# Substitutions in a minibinder against a Streptomyces glyoxalase-family protein

The target is a glyoxalase/fosfomycin resistance/dioxygenase domain-containing protein from an unclassified Streptomyces.

Target sequence: MLYVFDLDESTSFYRDLLGLEVSLRTTTAALMVDASSGCQLYLRALGSNAPHTLGGIGLQCMIWTASDAEELRRCEEVLRKRDAHVSTGHAEGFDWVEGRDPSDVPVMVSHPGPDEVPRQEIITRIYAW

Starting binder: RIHSQELIYRVPDLSFYDEVEEFVRELQAEIRERGLRGIEISVYREGDNIFIDLSIKNPGPYFRYFNELASEIDFFFEELERQ

Predicted starting complex, target first:
Amino acid sequence: MLYVFDLDESTSFYRDLLGLEVSLRTTTAALMVDASSGCQLYLRALGSNAPHTLGGIGLQCMIWTASDAEELRRCEEVLRKRDAHVSTGHAEGFDWVEGRDPSDVPVMVSHPGPDEVPRQEIITRIYAW
Amino acid sequence: RIHSQELIYRVPDLSFYDEVEEFVRELQAEIRERGLRGIEISVYREGDNIFIDLSIKNPGPYFRYFNELASEIDFFFEELERQ
Repeated sequence: MLYVFDLDESTSFYRDLLGLEVSLRTTTAALMVDASSGCQLYLRALGSNAPHTLGGIGLQCMIWTASDAEELRRCEEVLRKRDAHVSTGHAEGFDWVEGRDPSDVPVMVSHPGPDEVPRQEIITRIYAW
Repeated sequence: RIHSQELIYRVPDLSFYDEVEEFVRELQAEIRERGLRGIEISVYREGDNIFIDLSIKNPGPYFRYFNELASEIDFFFEELERQ
């Protein structure tokens, strides 16, 4: 579950970035789904006081895997258009883009996925946050 | 097109390592017993931090269970913070 300032802004962001579509919406919550993969993102609006605890106990970030390098470049373009881009990087064997969602939550998209590149190498970079 | 998802959790206190590792082993056993193909969970140390990596690939019918496991991790962390 992801706590956000505003559902409309966050659903728009994740629709553009990840291709998710809203499957269920209430006044304070949204479920977004990618029908082909079944990936889901559950959002809850807590307003401007939504907790974003980098460095504490709990969820630090989400990592999503793009199917190919072209999709990763598309994700980067979305982040840049929205002025949400933080970094783009390359390590041995994989690429990533990092941004902040409308609620300042870290989000990463990488290629290739965990089956092809050991996640410890990626986690070392995320840890430096 | 996006086809996998990971949730990265952090505990910045190594004194919890044995308790976190036991919790992760219990979830790994649940994943195996229920046949939740494509869901994986791991625990590891990096520096002064304990990390949990919960991942799902090509989830299909199993995504509901992924959300349940994430909720179990959230509740476990609430319990750790009360200590």

Every structure and outcome here is a computed prediction, and none comes from an experiment.

## Trial 1: R1M, I8V and Y9F

The starting binder is the first reference, the design against which substitutions are judged. Its N-terminal R1 contacts target S36, S67 and E71. In its first strand, I8 packs against target C61, I63 and I123, and Y9 against target G58 and L59.

The score hardly changes. M1 retains only the bonds to target S67, V8 no longer reaches target I123, and F9 packs as tyrosine did. The strand's backbone hydrogen bonds survive, which may explain the tolerance.

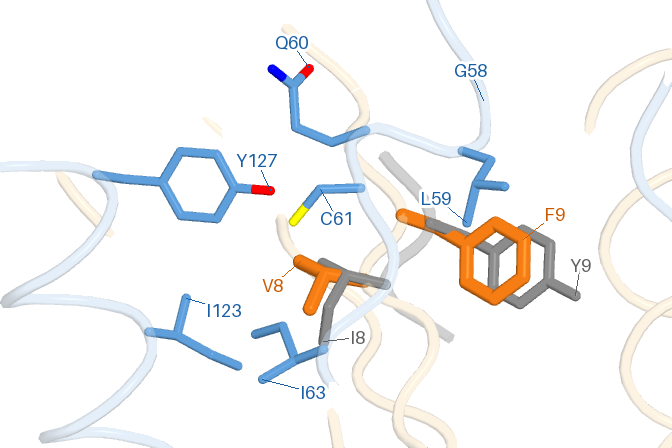
I8V and Y9F near target G58, L59, C61 and I63, with old side chains gray, new ones orange and target residues blue. The close-ups each come from a single predicted structure, whose polar contacts are dashed; the text counts only contacts that most of the models share.

## Trial 2: N67F

N67, in the binder's second helix, hydrogen-bonds to target Q40. Its replacement is computed to be neutral. F67 packs against target Y42 instead, so an aromatic contact may compensate for the lost polar one.

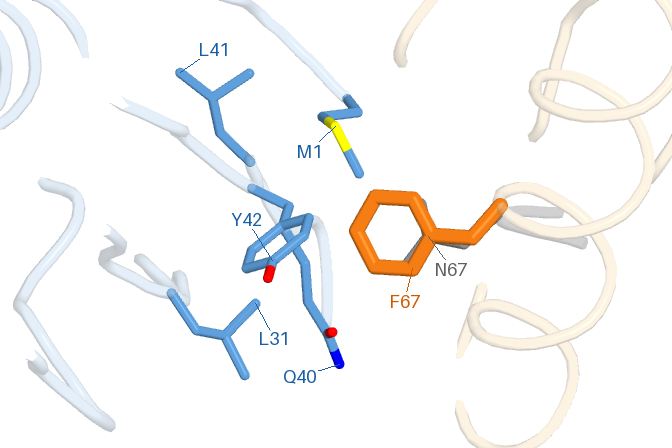
N67F with target Q40, L41 and Y42.

## Trial 3: G60A, F63W and N67E

Binder loop residue G60 grazes target S37. In the second helix, F63 covers target G38, C39 and Q40, and N67 bonds to that same Q40.

Together the substitutions leave the score about level. W63 packs only on target Q40, while A60 and E67 merely brush the target. Their individual effects cannot be separated.

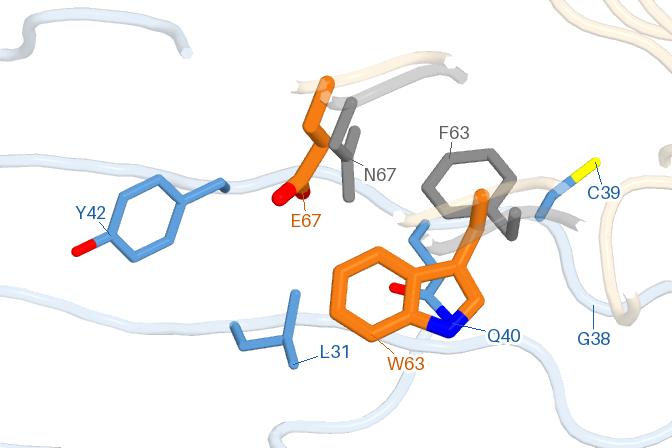
F63W and N67E beside target G38, C39, Q40 and Y42.

## Trial 4: E6N

E6, in the binder's first strand, pairs its backbone with target I63 and forms a salt bridge with target R119. The variant scores much like the reference. N6 keeps the pairing and touches target P114. Binder E40 and D53 now bridge to the arginine, plausibly covering for the missing charge.

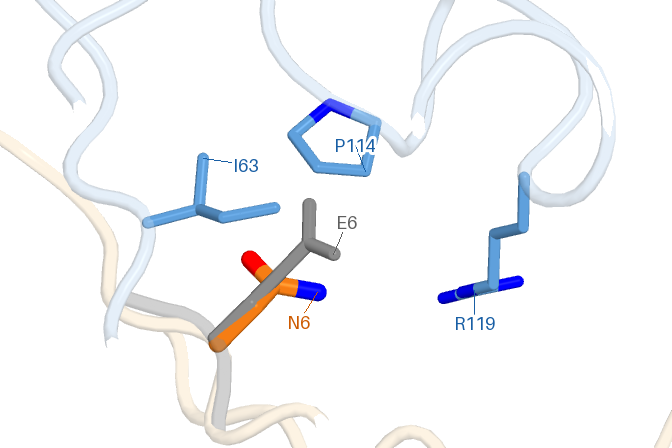
E6N with target I63, P114 and R119.

## Trial 5: Y9M, E46Q and P59A

Binder Y9 lies against target G58 and L59, second-strand E46 hydrogen-bonds to target Q120, and loop residue P59 rests on target S37, G38 and C39.

No clear difference is computed. M9 preserves the packing, suggesting that a ring is optional there, while Q46 and A59 make only glancing contacts.

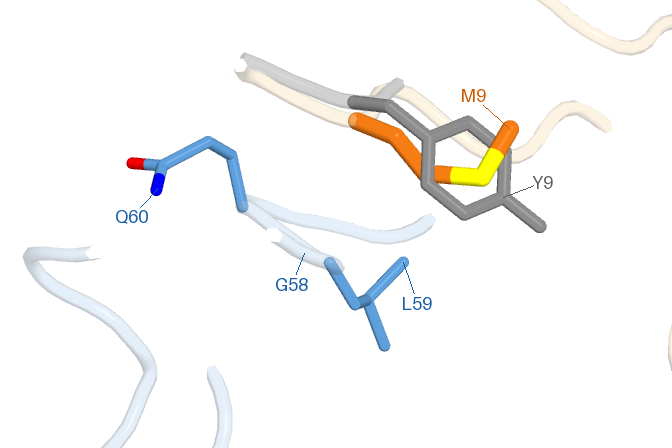
Y9M beside target G58, L59 and Q60.

## Trial 6: P12N

P12, just past the binder's first strand, packs against target I57. By the score, the change is neutral. N12 touches target G56 and hydrogen-bonds to the backbone of target G55. Glycines leave their backbone accessible, which may let a polar side chain serve as well as proline.

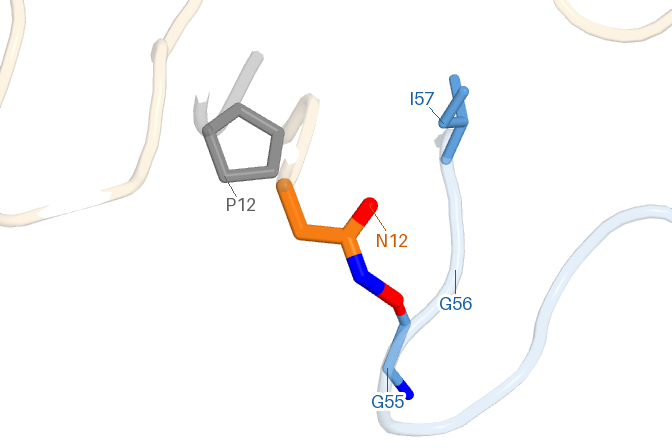
P12N next to target G55, G56 and I57.

## Trial 7: K57R

Binder loop residue K57 forms a salt bridge with target D115. Arginine proves about equivalent by the score. It keeps the charge and the bridge, so either basic residue seems to suffice.

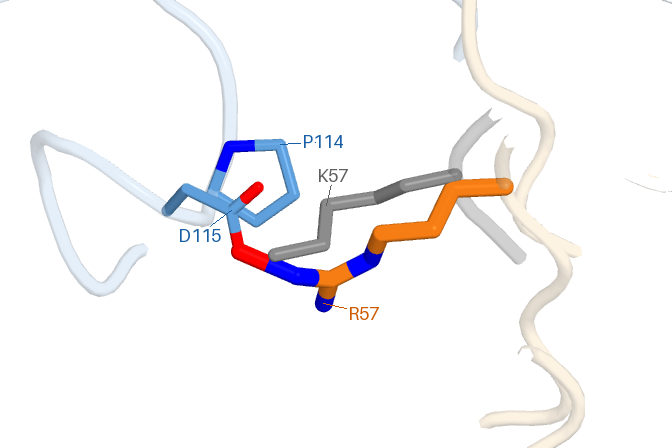
K57R with target P114 and D115.

## Trial 8: F63L

Binder F63 spans target G38, C39 and Q40. The computed effect of leucine is negligible. L63 reaches the first two, while binder N67 packs against the third, perhaps making up for the smaller side chain.

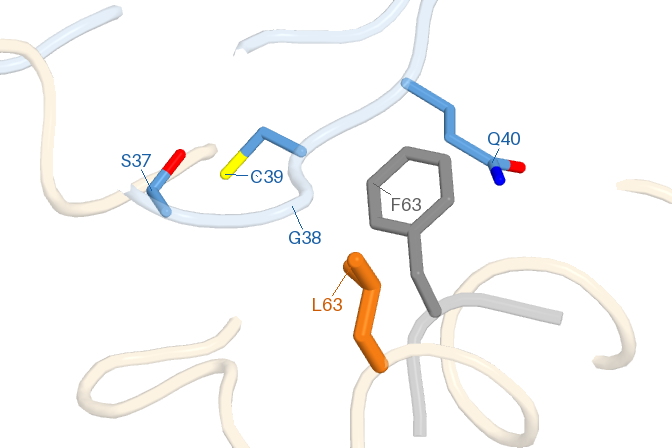
F63L beside target S37, G38, C39 and Q40.

## Trial 9: Y9F

Binder Y9, which packs on target G58 and L59, now changes alone. The result is level with the reference. F9 makes the same contacts, so the hydroxyl appears dispensable, consistent with the methionine in trial 5.

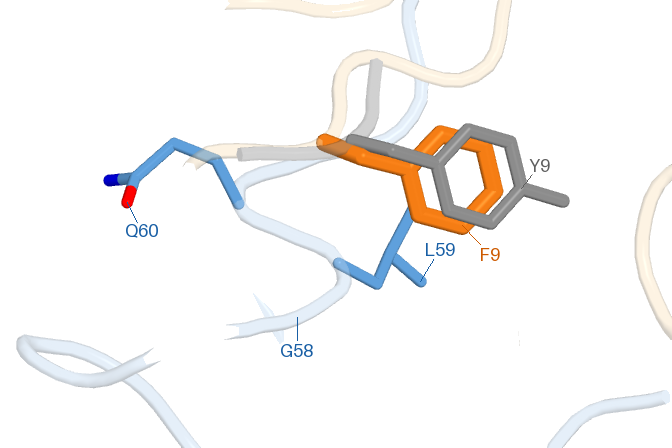
Y9F with target G58, L59 and Q60.

## Trial 10: P12M, E46Q and N49Q

Binder P12 touches target I57, E46 bonds to target Q120, and N49, in the third strand, packs against target Y127.

The combination is computed to make little difference. M12 shifts to target G56, and both glutamines lie against target Y127. These contacts seem interchangeable with the old ones. The starting binder remains the reference.

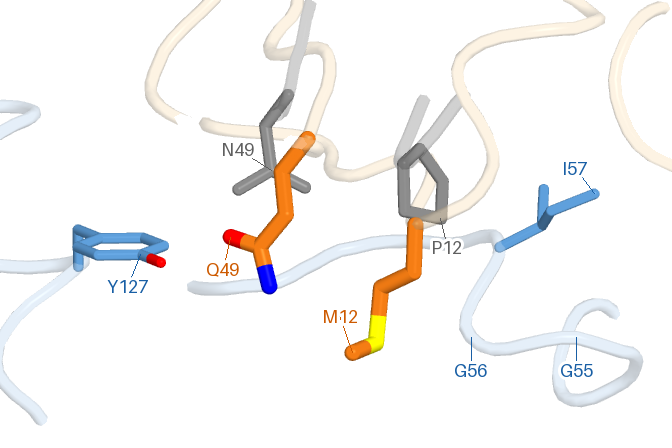
P12M and N49Q with target G55, G56, I57 and Y127.

## Trial 11: F63W

Binder F63, over target G38, C39 and Q40, is the only residue replaced. This design is superior by the score and becomes the reference.

W63 touches the same three residues, so no new partner explains the gain. Its broader ring may cover the surface beside the glycine more fully than phenylalanine or leucine. Context seems to matter: alongside G60A and N67E in trial 3, tryptophan packs only on target Q40 and the design does not improve.

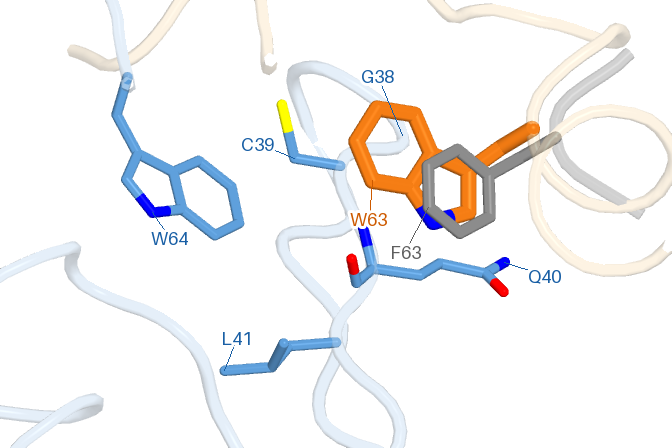
F63W among target G38, C39, Q40, L41 and W64.

## Trial 12: F77A

F77, in the binder's second helix, packs against target I57 and G58. Removing the ring barely moves the score. A77 still touches the isoleucine and binder L80 joins it, which may offset the lost bulk.

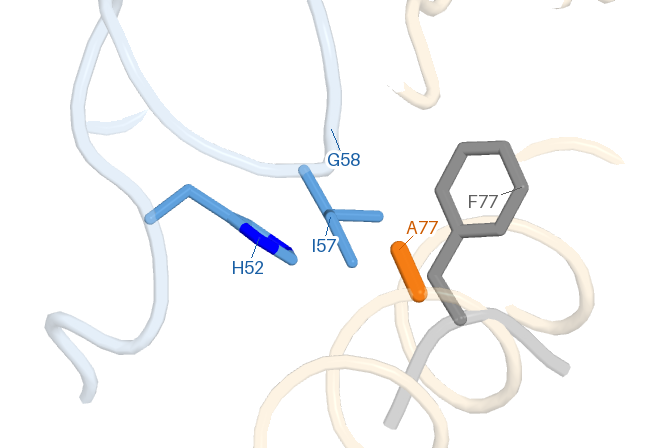
F77A near target H52, I57 and G58.

## Trial 13: Y44K

Y44, in the binder's second strand, touches target I123 in the starting design but has no stable target contact in the reference. The substitution is computed to be strongly favorable and is carried forward.

K44 packs against target Y127. Lysine's flexible hydrocarbon stem can lie along an aromatic ring, and its charge can interact with the ring face. Either could contribute, although one new contact is a thin explanation for so large a gain.

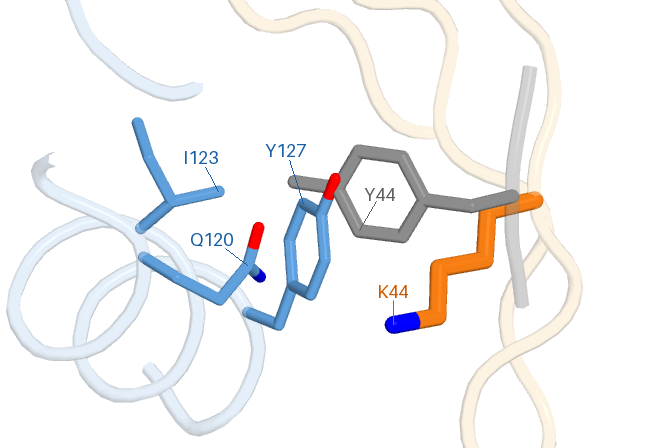
Y44K with target Q120, I123 and Y127.

## Trial 14: R1S, I2V and H3V

At the binder's N-terminus, R1 bonds through its backbone to target S67, and I2 packs against target L18, W64, T65 and A66. H3 pairs with target T65 and touches target S67.

By the score the new design is superior, and all three substitutions enter the reference. S1 adds hydrogen bonds to target D34, S36 and E71. V2 trades target A66 for C39 and gains a backbone bond to target D34, while V3 keeps histidine's contacts. Smaller side chains may seat the terminus better, and valine favors strand geometry, but no single substitution can take the credit.

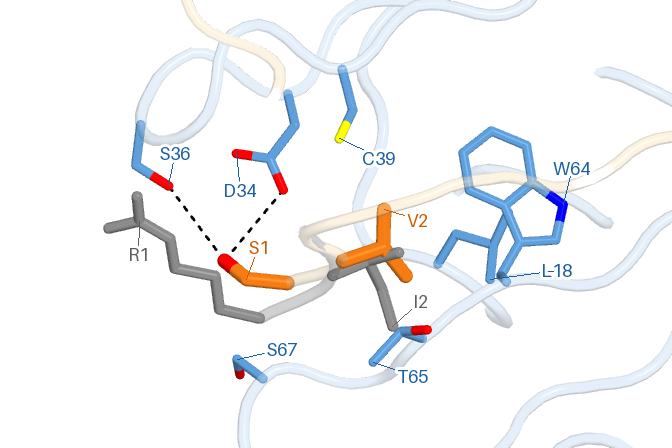
I2V and R1S among target L18, D34, S36, C39, W64 and S67.

## Trial 15: E40R

E40, in the binder's second strand, has no persistent target contact. Reversing its charge is computed to be unfavorable, so the reference stands.

R40 makes no persistent contact either, leaving the cause uncertain. Since E40 reaches target R119 in trial 4, repulsion between the arginines is one possibility.

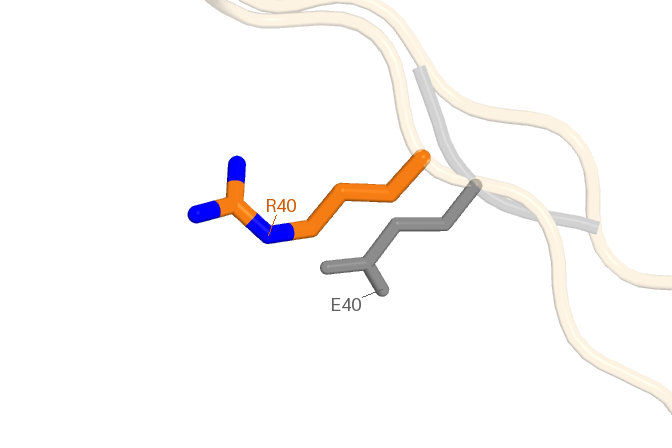
E40R, with no target residue near enough to show.

## Trial 16: Q5E, E46Q and S71L

Binder Q5, in the first strand, packs on target W64, and E46 now rests on target Y127. S71, in the second helix, just brushes target M1.

The score is essentially unchanged. E5 and Q46 keep the same partners, suggesting that these contacts depend little on charge. L71 packs against the target methionine without evident benefit to the combination.

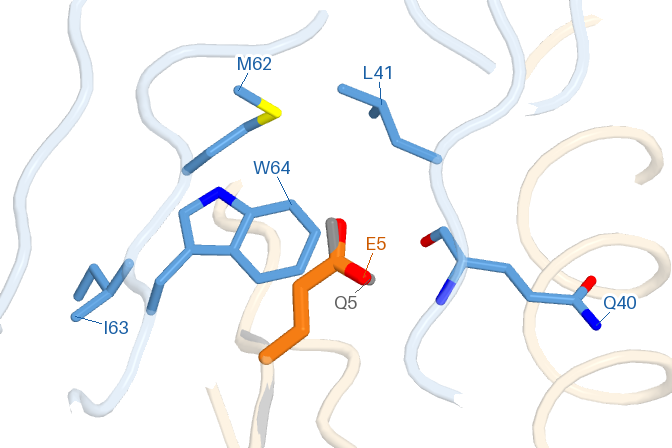
Q5E with target Q40, M62, I63 and W64.

## Trial 17: V2E

Binder V2 nestles against target L18, C39, W64 and T65, with backbone bonds to target D34 and S37. The variant is inferior by the score and is dropped.

E2 has no lasting target contact, and binder S1 loses hydrogen bonds to target D34, S36 and S67. Burying a carboxylate is costly, so this largely hydrophobic site, which accepts isoleucine and valine, probably rejects glutamate and loosens the terminus.

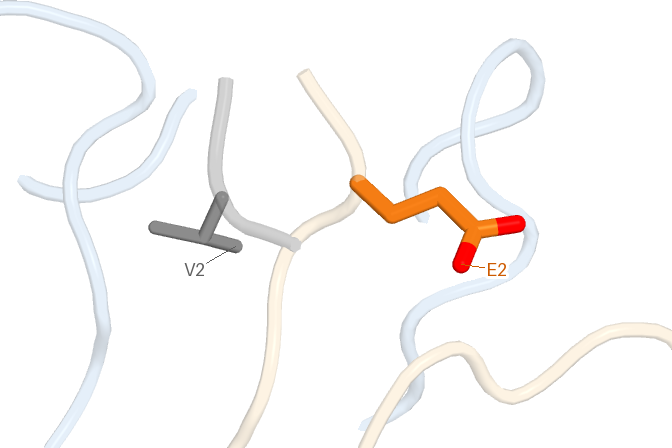
V2E with the old binder overlaid on the new pose, and no target residue near enough to show.

## Trial 18: D74E

D74, in the binder's second helix, packs against target Y3. Lengthening it is computed to be favorable, and this design becomes the reference.

E74 reaches both target M1 and Y3. Binder A70 also packs on that methionine, and N67 hydrogen-bonds to the backbones of target M1 and Y42. The extra methylene may help the helix settle here, as may glutamate's greater helix propensity. The gain comes despite binder S1 losing its bonds to target D34 and S36, and V2 its contact with target L18.

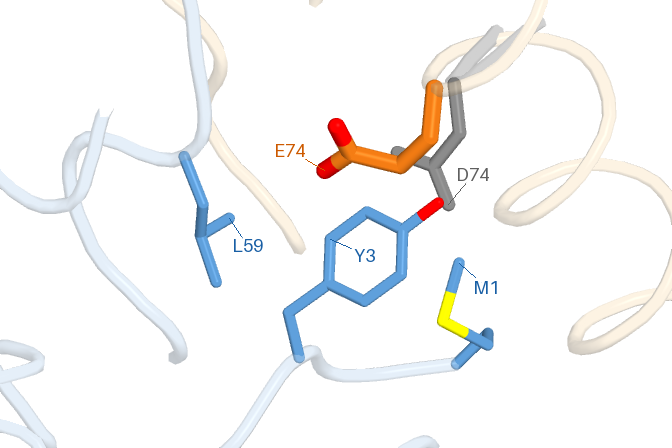
D74E beside target M1, Y3 and L59.

## Trial 19: E6Q

Binder E6 still pairs with target I63 and bridges to target R119. Glutamine leaves the score about where it was, and the reference stays. Q6 loses the bridge but keeps the pairing and packs against the isoleucine. As with asparagine in trial 4, the charge appears optional.

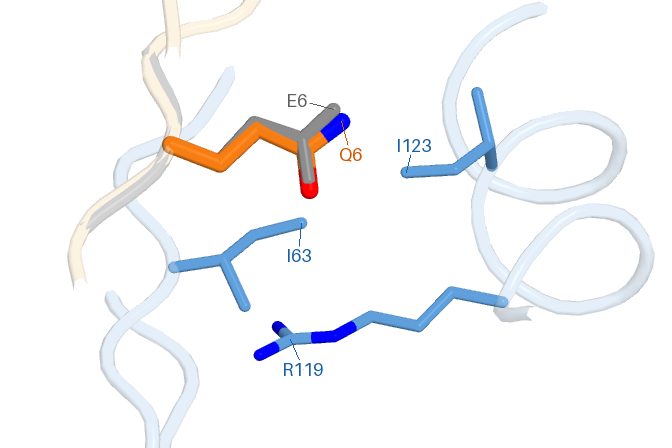
E6Q with target I63, R119 and I123.

## What this target wants from a binder

The best design comes from trial 18 and carries R1S, I2V, H3V, Y44K, F63W and D74E. It is far superior to the start by the score, and its interface is predicted with confidence.

Final binder: SVVSQELIYRVPDLSFYDEVEEFVRELQAEIRERGLRGIEISVKREGDNIFIDLSIKNPGPYWRYFNELASEIEFFFEELERQ

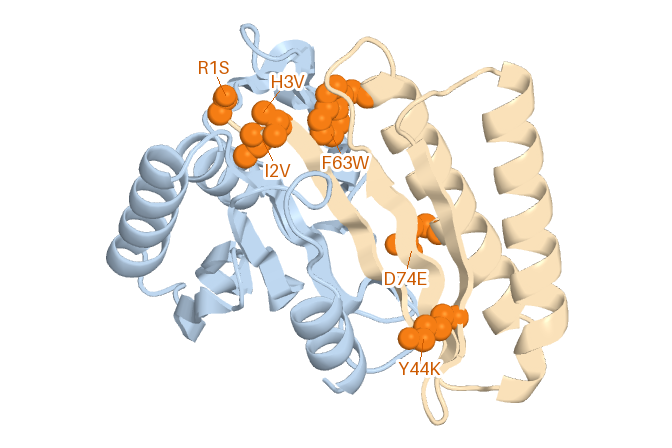
The final complex, with the target pale blue, the binder pale orange and side chains that differ from the start as orange spheres.

The predictions favor a binder whose first strand pairs with the target's: binder positions 3, 4, 6, 8 and 10 make backbone hydrogen bonds along target G58 to T65. Position 2 suits a branched hydrophobic side chain against target W64, with serine at 1 and valines at 2 and 3 favored as a set. Positions 7 to 9 supply hydrophobic packing, and tyrosine, phenylalanine or methionine is tolerated at 9.

Around that strand, the predictions favor lysine at binder position 44 against target Y127, tryptophan at 63 over target G38 to Q40, and glutamate at 74 beside target M1 and Y3. Binder positions 6, 12, 67 and 77 accept the alternatives tried, and either lysine or arginine at 57 pairs with target D115.

The predictions argue against glutamate at binder position 2, where it disrupts the terminal contacts, and against arginine at 40, even though that position has no stable contact with the target.